# Nanobody substitutions against Rpo11

The starting design was a 117-residue nanobody modelled against DNA-directed RNA polymerase subunit Rpo11 from a Thermoplasmatota archaeon. It used all three CDRs and part of its framework to cover a helix, a loop and neighbouring strands. All structures and effects described here were model predictions, with no experimental test behind them.

Target sequence: MESNVLTNTSKQLELEVIDEDETLLNPLIQVLLTYDDVDYASVITKHPSAPSRILYLRLISGAKAKPTDLLKKAVKQVKKETETFKKELEKAFK

Starting nanobody sequence: QVQLVESGGGLVQAGGSLRLSCAASGITSDIKIMAWYRQDPGKQRALVARIISNGRTVYDDSVKGRFTISRDNAKNTVHLQMNSLKPEDTAVYYCNAVLKGSTNWYWGQGTQVTVSS

Backbone model:
């Protein structure tokens, strides 16, 4: 897993992510879109032959948070939700 | 297949009102997010309003107090009540939906709103 910051401004973040984390990016997008400061969030494929994806995050013009802080919050939220699911599976498989 | 169909756009004088509607069909799971975006020529689509399945809403600052988003979960329909319209509200408005647990984004074909001075 590798990632590169392509853009990081007060209102916009573009993060290039190498193929292995594609399935994580989509849940992050769905969480990000529930936040008040988020204008748009998506996963973009620049090159059909390349294994990379771009996480794109844009904040509304009046946003008070930084894009990177919202992404960190979303990662924590997805991690918590996954751990909750793991615990419920462990109960169900007894 | 999921389809989004917008209606209610048109021409109105400044200070007037319009109500946009968007109906989703072909839905295979609950819709988590419904939203309205606008697009000006040569620009990216920008959020106007979003409503989440738990009832929370998000508005762009330029429309707060003038626009109200609402959804009818039983009919899978989202509405945008646009009051006190201004010429700068002129744009193509797109309905957007994101299904719960889905990676797919669904967009309507867009409806033109034109506000004359």
């Amino acid at each position: 897993m590798e990632s590169n910051v392509l853009t990081n401004t007060s209102k916009q973040l573009e993060l290039e992510v190498i193929d292995e984390d594609e399935t994580l990016l989509n849940p992050l997008i769905q969480v990000l879109l529930t936040y008040d400061d988020v204008d748009y969030a998506s996963v973009i494929t620049k090159h059909p032959s390349a294994p990379s994806r771009i996480l794109y995050l844009r904040l509304i013009s009046g946003a008070k948070a930084k894009p990177t802080d919202l992404l960190k919050k979303a990662v924590k939220q997805v991690k918590k939700e996954t751990e909750t699911f793991k615990k419920e599976l462990e109960k169900a498989f007894k | 297949q999921v389809q989004l169909v917008e209606s209610g756009g048109g021409l109105v004088q400044a200070g007037g009102s319009l109500r946009l509607s968007c109906a989703a069909s072909g839905i295979t799971s609950d819709i988590k997010i419904m939203a309205w975006y606008r697009q000006d020529p040569g620009k990216q689509r920008a959020l106007v309003a979003r409503i989440i399945s738990n009832g929370r809403t998000v508005y762009d600052d330029s429309v707060k107090g003038r626009f109200t988003i609402s959804r009818d979960n039983a009919k899978n329909t989202v509405h945008l009540q646009m009051n006190s319209l201004k010429p700068e509200d002129t744009a193509v408005y797109y309905c957007n939906a994101v299904l719960k647990g889905s990676t797919n984004w669904y967009w309507g074909q867009g409806t033109q709103v034109t506000v004359s001075s």

Numbering is sequential along each chain and follows no antibody scheme. On the target helix, the nanobody's CDR3 hydrogen-bonded to Gln30 and lay against Asn26, while its CDR1 touched Leu33. CDR2 met the helix end and following loop, from target Leu33 to Asp39. Framework residues Tyr37 and Leu47 hydrogen-bonded to target Asp39, and Gln44 and Arg45 to target Arg58.

Every substitution was in the nanobody. Each variant was built on and compared with the best design so far, called the template.

Variant 1. I52M/R56K ranked lower than the starting design. In CDR2, Ile52 had packed against target Thr34, while Arg56 had hydrogen-bonded to that residue's backbone and formed a salt bridge with target Asp36. Lysine preserved the charge, whereas methionine traded a compact, branched side chain for a flexible one. The variant could not be placed reliably, and the two effects could not be separated.

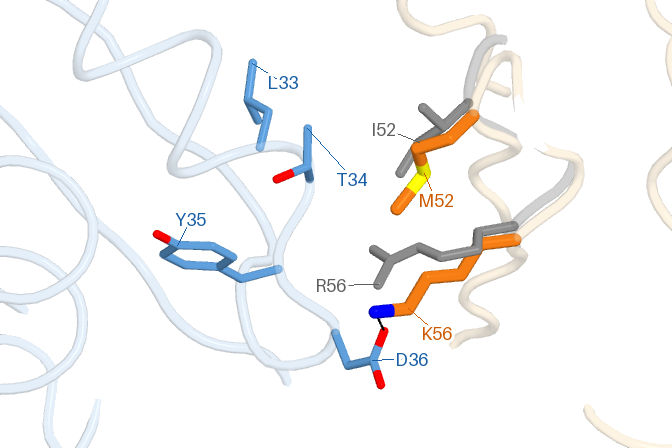
R56K and I52M near target Leu33 to Asp36, with old side chains in gray, new ones in orange and target residues in blue. Here and below, any dashes link polar atoms that lie close in one sampled model; the text follows the consensus of the predictions, so the two can differ.

Variant 2. For I52V/Y59V, the predicted effect was negative. Valine shortened the side chain resting on target Thr34 and also replaced Tyr59, a CDR2 residue that had only grazed target Ile60. No dependable pose emerged. Looser packing or lost support within CDR2 could have been responsible.

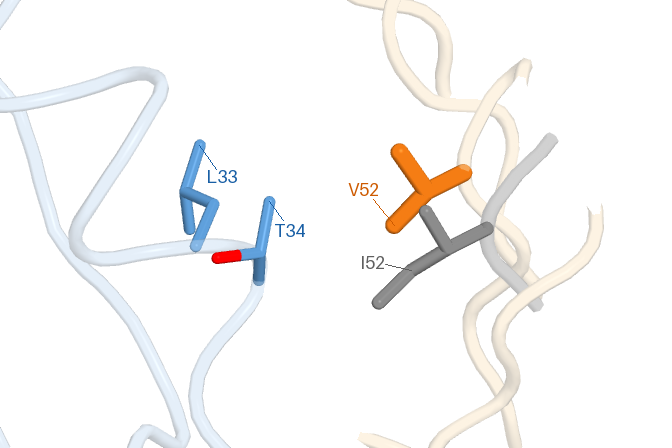
I52V beside target Leu33 and Thr34.

Variant 3. I52Y/G101P reduced predicted binding. The arrangement of the complex became uncertain. Tyrosine brought a large ring to the contact with target Thr34, and proline restricted the CDR3 backbone where Gly101 had hydrogen-bonded to target Gln30. Every replacement of Ile52 had accompanied a loss, though always with a second substitution.

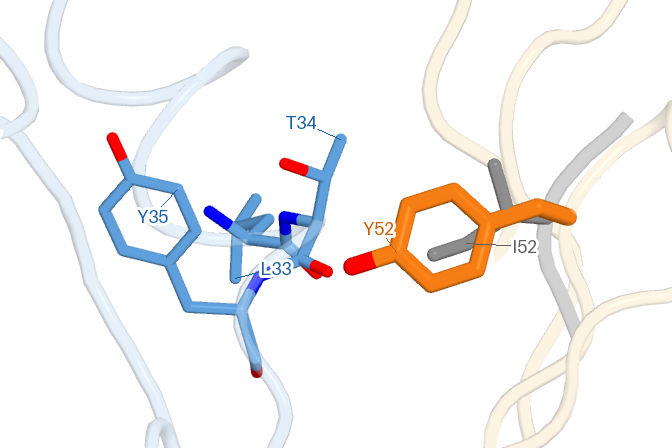
I52Y near target Leu33, Thr34 and Tyr35, with the variant overlaid on the template's pose.

Variant 4. S102F ranked lower. Ser102 in CDR3 had bonded to target Gln30 through its backbone, which phenylalanine could in principle also do, yet the model found no convincing placement. The rigid aromatic ring may have been hard to accommodate along this polar part of the helix.

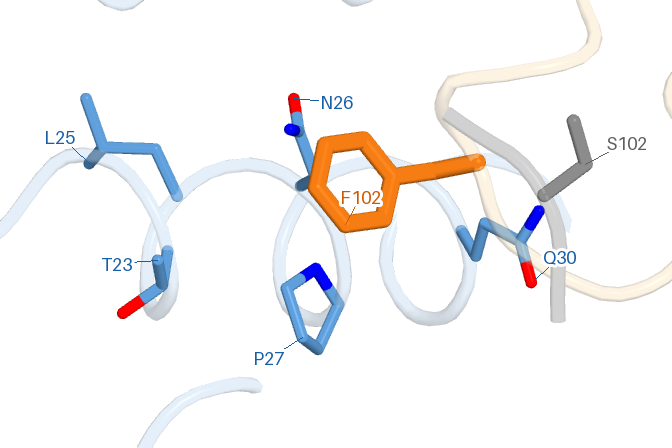
S102F superimposed on the template's pose, near target Asn26, Pro27 and Gln30.

Variant 5. The predicted effect of R56K/W105M was positive, and this variant became the template. Lys56 kept arginine's hydrogen bond to target Thr34 and salt bridge with target Asp36. In CDR3, Met105 still packed on target Leu33 and Tyr40 but gave up tryptophan's contact with target Ala41. A slimmer side chain may have settled more easily there, although neither substitution could be credited alone. Lysine's success here also cast suspicion on I52M in variant 1.

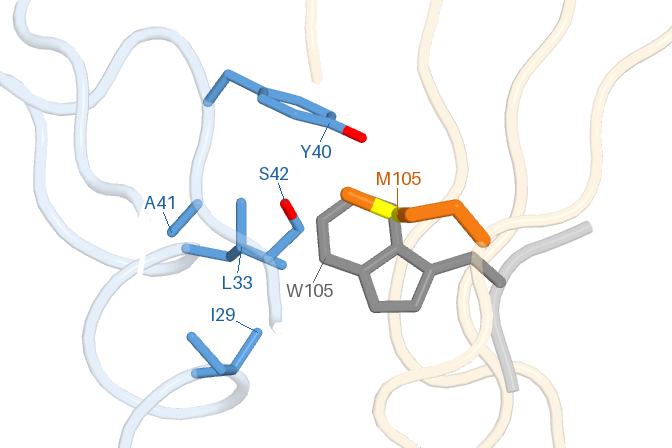
W105M among target Ile29, Leu33, Tyr40 and Ala41.

Variant 6. R50N sharply reduced predicted binding. Arg50 in CDR2 had packed on target Leu33 and hydrogen-bonded to the backbones of target Leu33, Val38 and Asp39. Arginine's long, positively charged side chain is well suited to gathering backbone carbonyls at a helix end. Asparagine, short and neutral, probably could not span them, and no reliable pose remained.

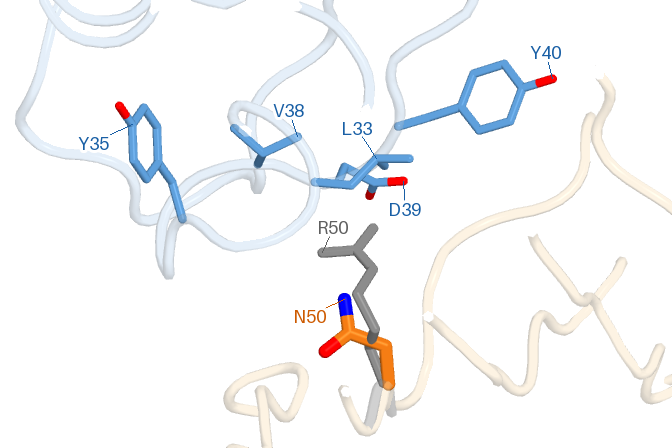
R50N overlaid on the template's pose, with target Leu33, Val38 and Asp39.

Variant 7. With S102L, predicted binding was essentially unchanged, so the template stayed. Leucine kept the backbone hydrogen bond to target Gln30 and added no contact. The position therefore did not appear to need serine's hydroxyl. Leucine's flexibility may have spared it the difficulty phenylalanine met on the earlier template.

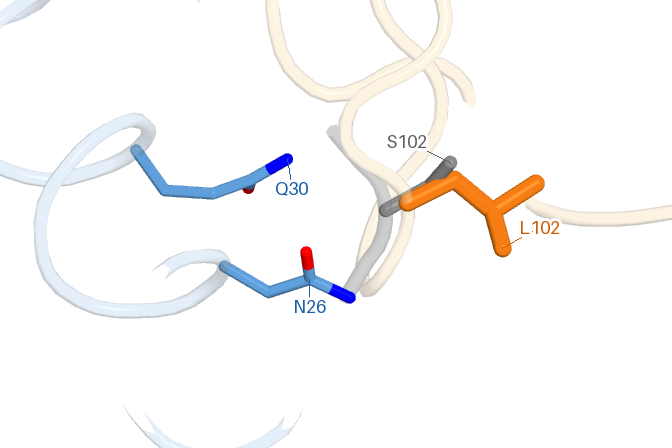
S102L beside target Asn26 and Gln30.

Variant 8. K56R/V98Y ranked below the template. The restored arginine made the same bonds to target Thr34 and Asp36 as lysine. In CDR3, Val98 had only brushed target Gln30 and Leu33, whereas Tyr98 packed against target Ile29 and Gln30. However, the nanobody's Leu99 and Ser102 lost their backbone hydrogen bonds to target Gln30. The ring may have displaced the loop, though the reversion could also have contributed.

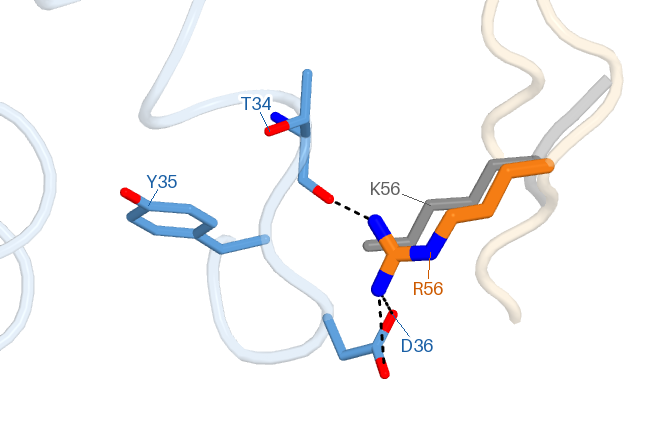
K56R with target Thr34, Tyr35 and Asp36.

Variant 9. K100S/T103V had a roughly neutral predicted effect and was not carried forward. Position 100 in CDR3 made only glancing contact with target Gln30, as either lysine or serine. In the template, Thr103 packed on target Asn26 and Ile29 and bonded to the former through its backbone. The similarly shaped valine lost that bond but extended the packing to target Glu22 and Val43, perhaps an even trade.

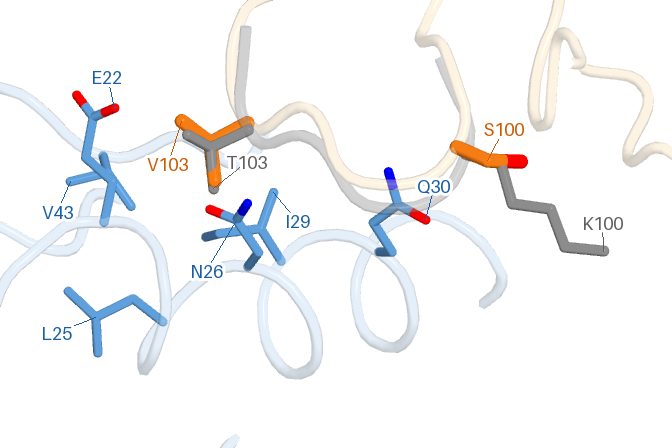
T103V and K100S near target Glu22, Asn26, Ile29, Gln30 and Val43.

Variant 10. V58D/T103Y ranked far lower. Val58 in CDR2 had rested against target Asp36, so aspartate would have brought two negative charges together. Tyrosine added considerable bulk where Thr103 had fitted against target Asn26 and Ile29. Either repulsion or crowding could explain why the variant had no credible pose.

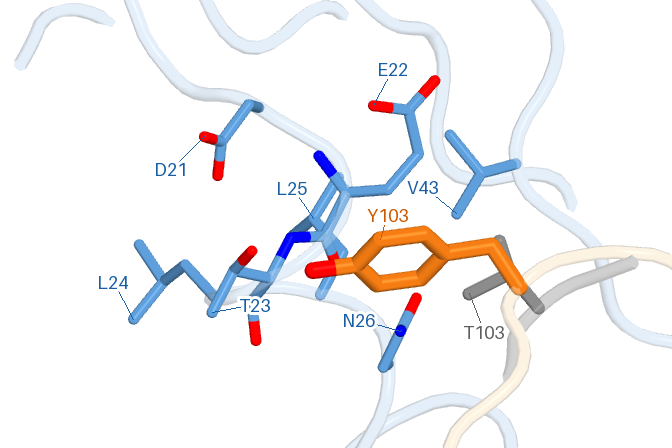
T103Y placed on the template's pose, near target Glu22, Leu25, Asn26 and Val43.

Variant 11. For R50Y/G101E, the predicted effect was strongly negative. The model could not settle on a complex. Tyrosine's single hydroxyl was unlikely to replace Arg50's bonds to the target backbone at Leu33, Val38 and Asp39. Glutamate also added charge where Gly101 had bonded to target Asn26 in this template. Given variant 6, losing the arginine was the likelier cause.

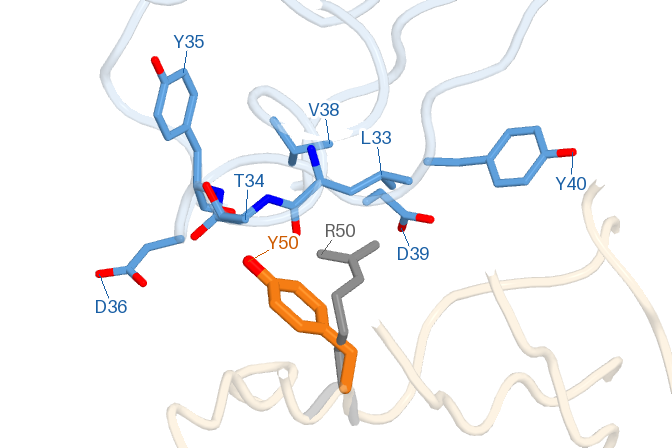
R50Y superimposed on the template's pose, among target Leu33, Val38, Asp39 and Tyr40.

Variant 12. K32F/V58I improved predicted binding and was adopted as the template. In CDR1, Lys32 had scarcely reached target Gln30 and Thr34, but Phe32 packed against both. Ile58 retained valine's contact with target Asp36 and, being one carbon larger, also reached target Thr34. Together they probably enclosed the helix end more snugly, though their separate contributions were unknown.

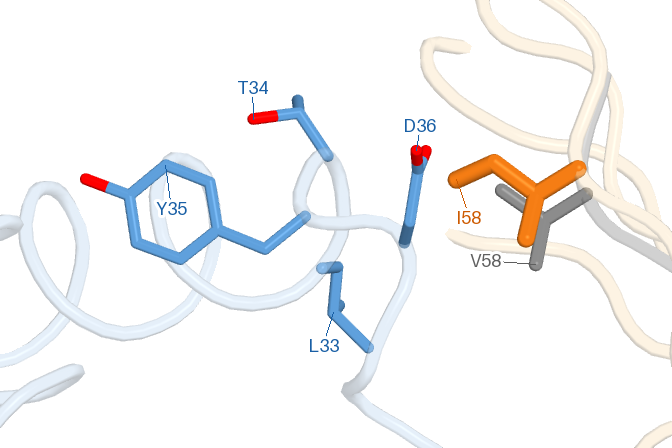
V58I beside target Leu33, Thr34, Tyr35 and Asp36.

Variant 13. I58H/S102D ranked lower. His58 kept isoleucine's packing on target Thr34 and Asp36 and added hydrogen bonds to the Thr34 backbone and to Asp36. Asp102 preserved serine's backbone bond to target Gln30, but the neighbouring Gly101 lost its own. The contacts did not clearly explain the decline, although the cost of stripping water from the new polar groups may have mattered.

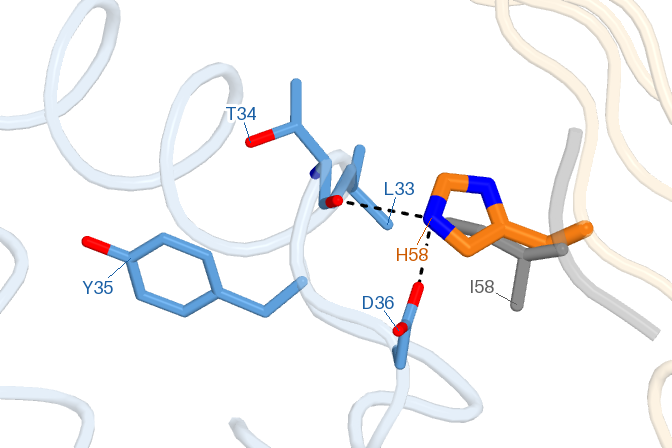
I58H near target Thr34, Tyr35 and Asp36.

Variant 14. Predicted binding fell steeply with R50Y/G101S. No trustworthy pose was obtained. Serine was a modest change at Gly101, whose backbone now bonded to both target Asn26 and Gln30. Tyrosine again removed the arginine that gripped the target backbone at Leu33, Val38 and Asp39, and that loss was the common feature of variants 6, 11 and 14.

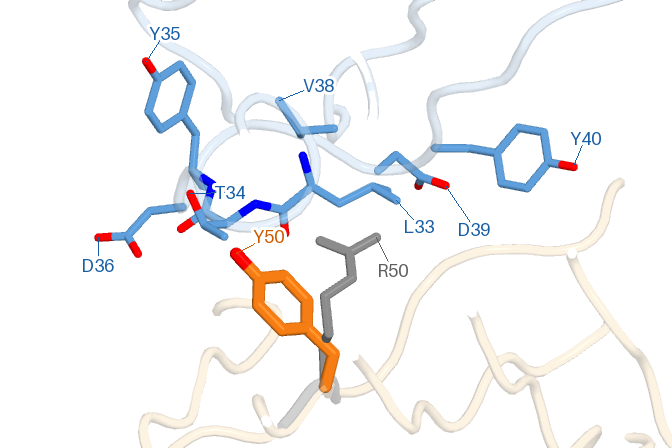
R50Y laid over the template's pose, with target Leu33, Asp36, Val38 and Asp39.

Variant 15. M105H ranked higher and became the template. Histidine kept methionine's packing against target Leu33 and Tyr40 and added a hydrogen bond to the backbone of target Ala41. The gain belonged to this substitution alone, and came despite framework Gln44 losing its hydrogen bond to target Arg58. A compact ring able to both pack and bond seemed to suit this site, where the helix met a strand.

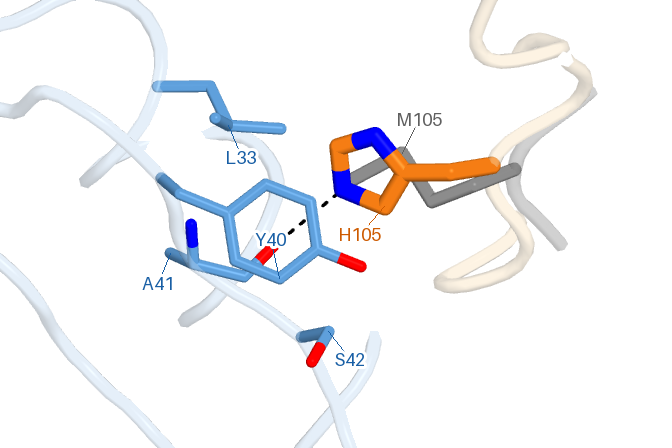
M105H with target Leu33, Tyr40, Ala41 and Ser42.

Variant 16. F32Y/T103I had a large negative predicted effect. Tyrosine added a hydroxyl to the ring lying on target Gln30 and Thr34. Isoleucine enlarged position 103, where threonine now packed on target Asn26, Ile29 and Val43. Both changes were chemically modest, and without a reliable pose the cause remained unclear.

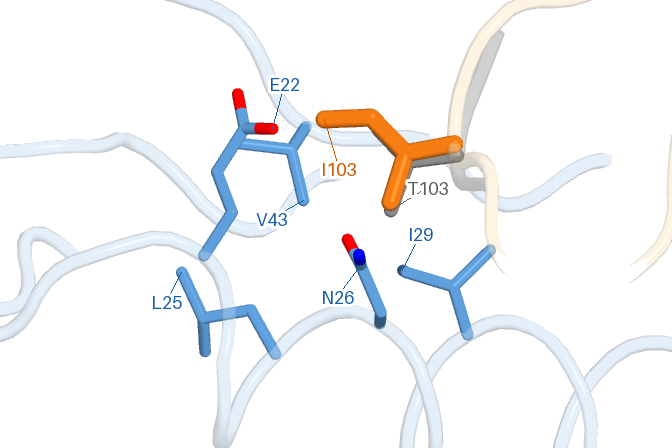
T103I overlaid on the template's pose, near target Asn26, Ile29 and Val43.

Variant 17. G101Y/S102T left predicted binding about unchanged, and the template was retained. Tyr101 kept the backbone hydrogen bonds to target Asn26 and Gln30, and Thr102 kept its bond to the latter. Framework Tyr37 gained packing on target Tyr40, without evident benefit. Glycine was thus not essential at position 101, which suggested that the main chain did the work there.

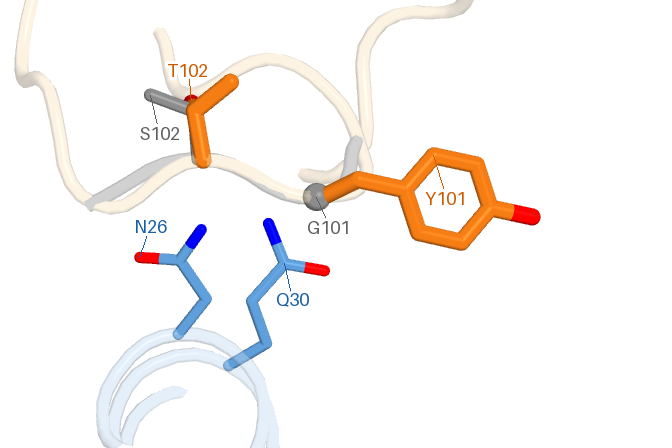
G101Y and S102T beside target Asn26 and Gln30.

Variant 18. I33W/T103I ranked much lower. Tryptophan greatly enlarged the CDR1 side chain that had packed on target Leu33, and isoleucine again replaced the threonine resting on target Asn26, Ile29 and Val43. The complex could not be modelled with confidence. Both T103I variants had fared badly, hinting at limited room, but the tryptophan could equally have caused crowding.

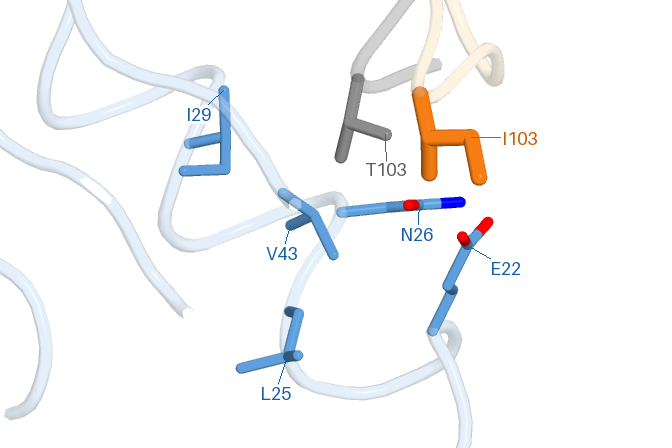
T103I on the template's pose, surrounded by target Glu22, Leu25, Asn26, Ile29 and Val43.

The best design overall was variant 15, which differed from the start by K32F/R56K/V58I/W105H. It ranked far higher than the starting design, and its predicted interface was of moderate confidence.

Final nanobody sequence: QVQLVESGGGLVQAGGSLRLSCAASGITSDIFIMAWYRQDPGKQRALVARIISNGKTIYDDSVKGRFTISRDNAKNTVHLQMNSLKPEDTAVYYCNAVLKGSTNHYWGQGTQVTVSS

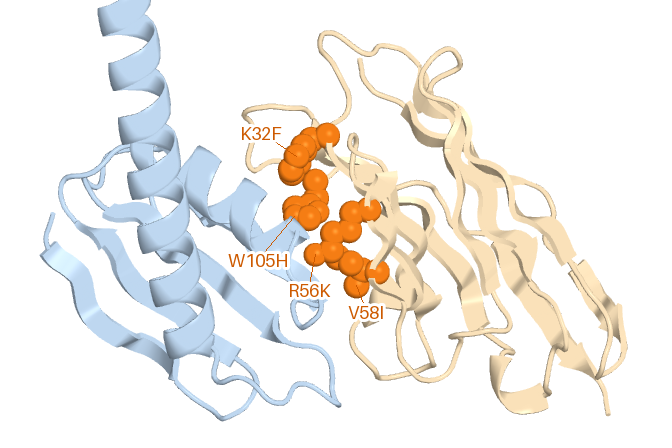
The final complex, with the target in pale blue, the nanobody in pale orange and side chains that differ from the start as orange spheres.

Against this target, the predictions favored a firm hold on the helix end and adjoining loop. The nanobody's Arg50 bonded to the target backbone there, and every variant lacking it ranked far lower. Lys56 supplied a positive charge for target Asp36, while hydrophobic Phe32, Ile52 and Ile58 surrounded target Thr34. Ile33 and His105 covered target Leu33, with histidine preferred over methionine, probably for its bond to the target strand. Framework Tyr37, Arg45 and Leu47 held target Asp39 and Arg58, and Trp107 packed on target Tyr40, but these positions were never varied.

Along the helix, the predictions favored preserving the backbone bonds from nanobody positions 99, 101 and 102 to target Gln30, with a small branched residue at 103. Positions 100 to 102 accepted some new side chains without gain. The clearest things to avoid were replacing Arg50 and placing phenylalanine at 102. Paired substitutions also argued, less firmly, against changing Ile52, adding bulk at 33, 98 or 103, and putting an acidic residue at 58 opposite target Asp36.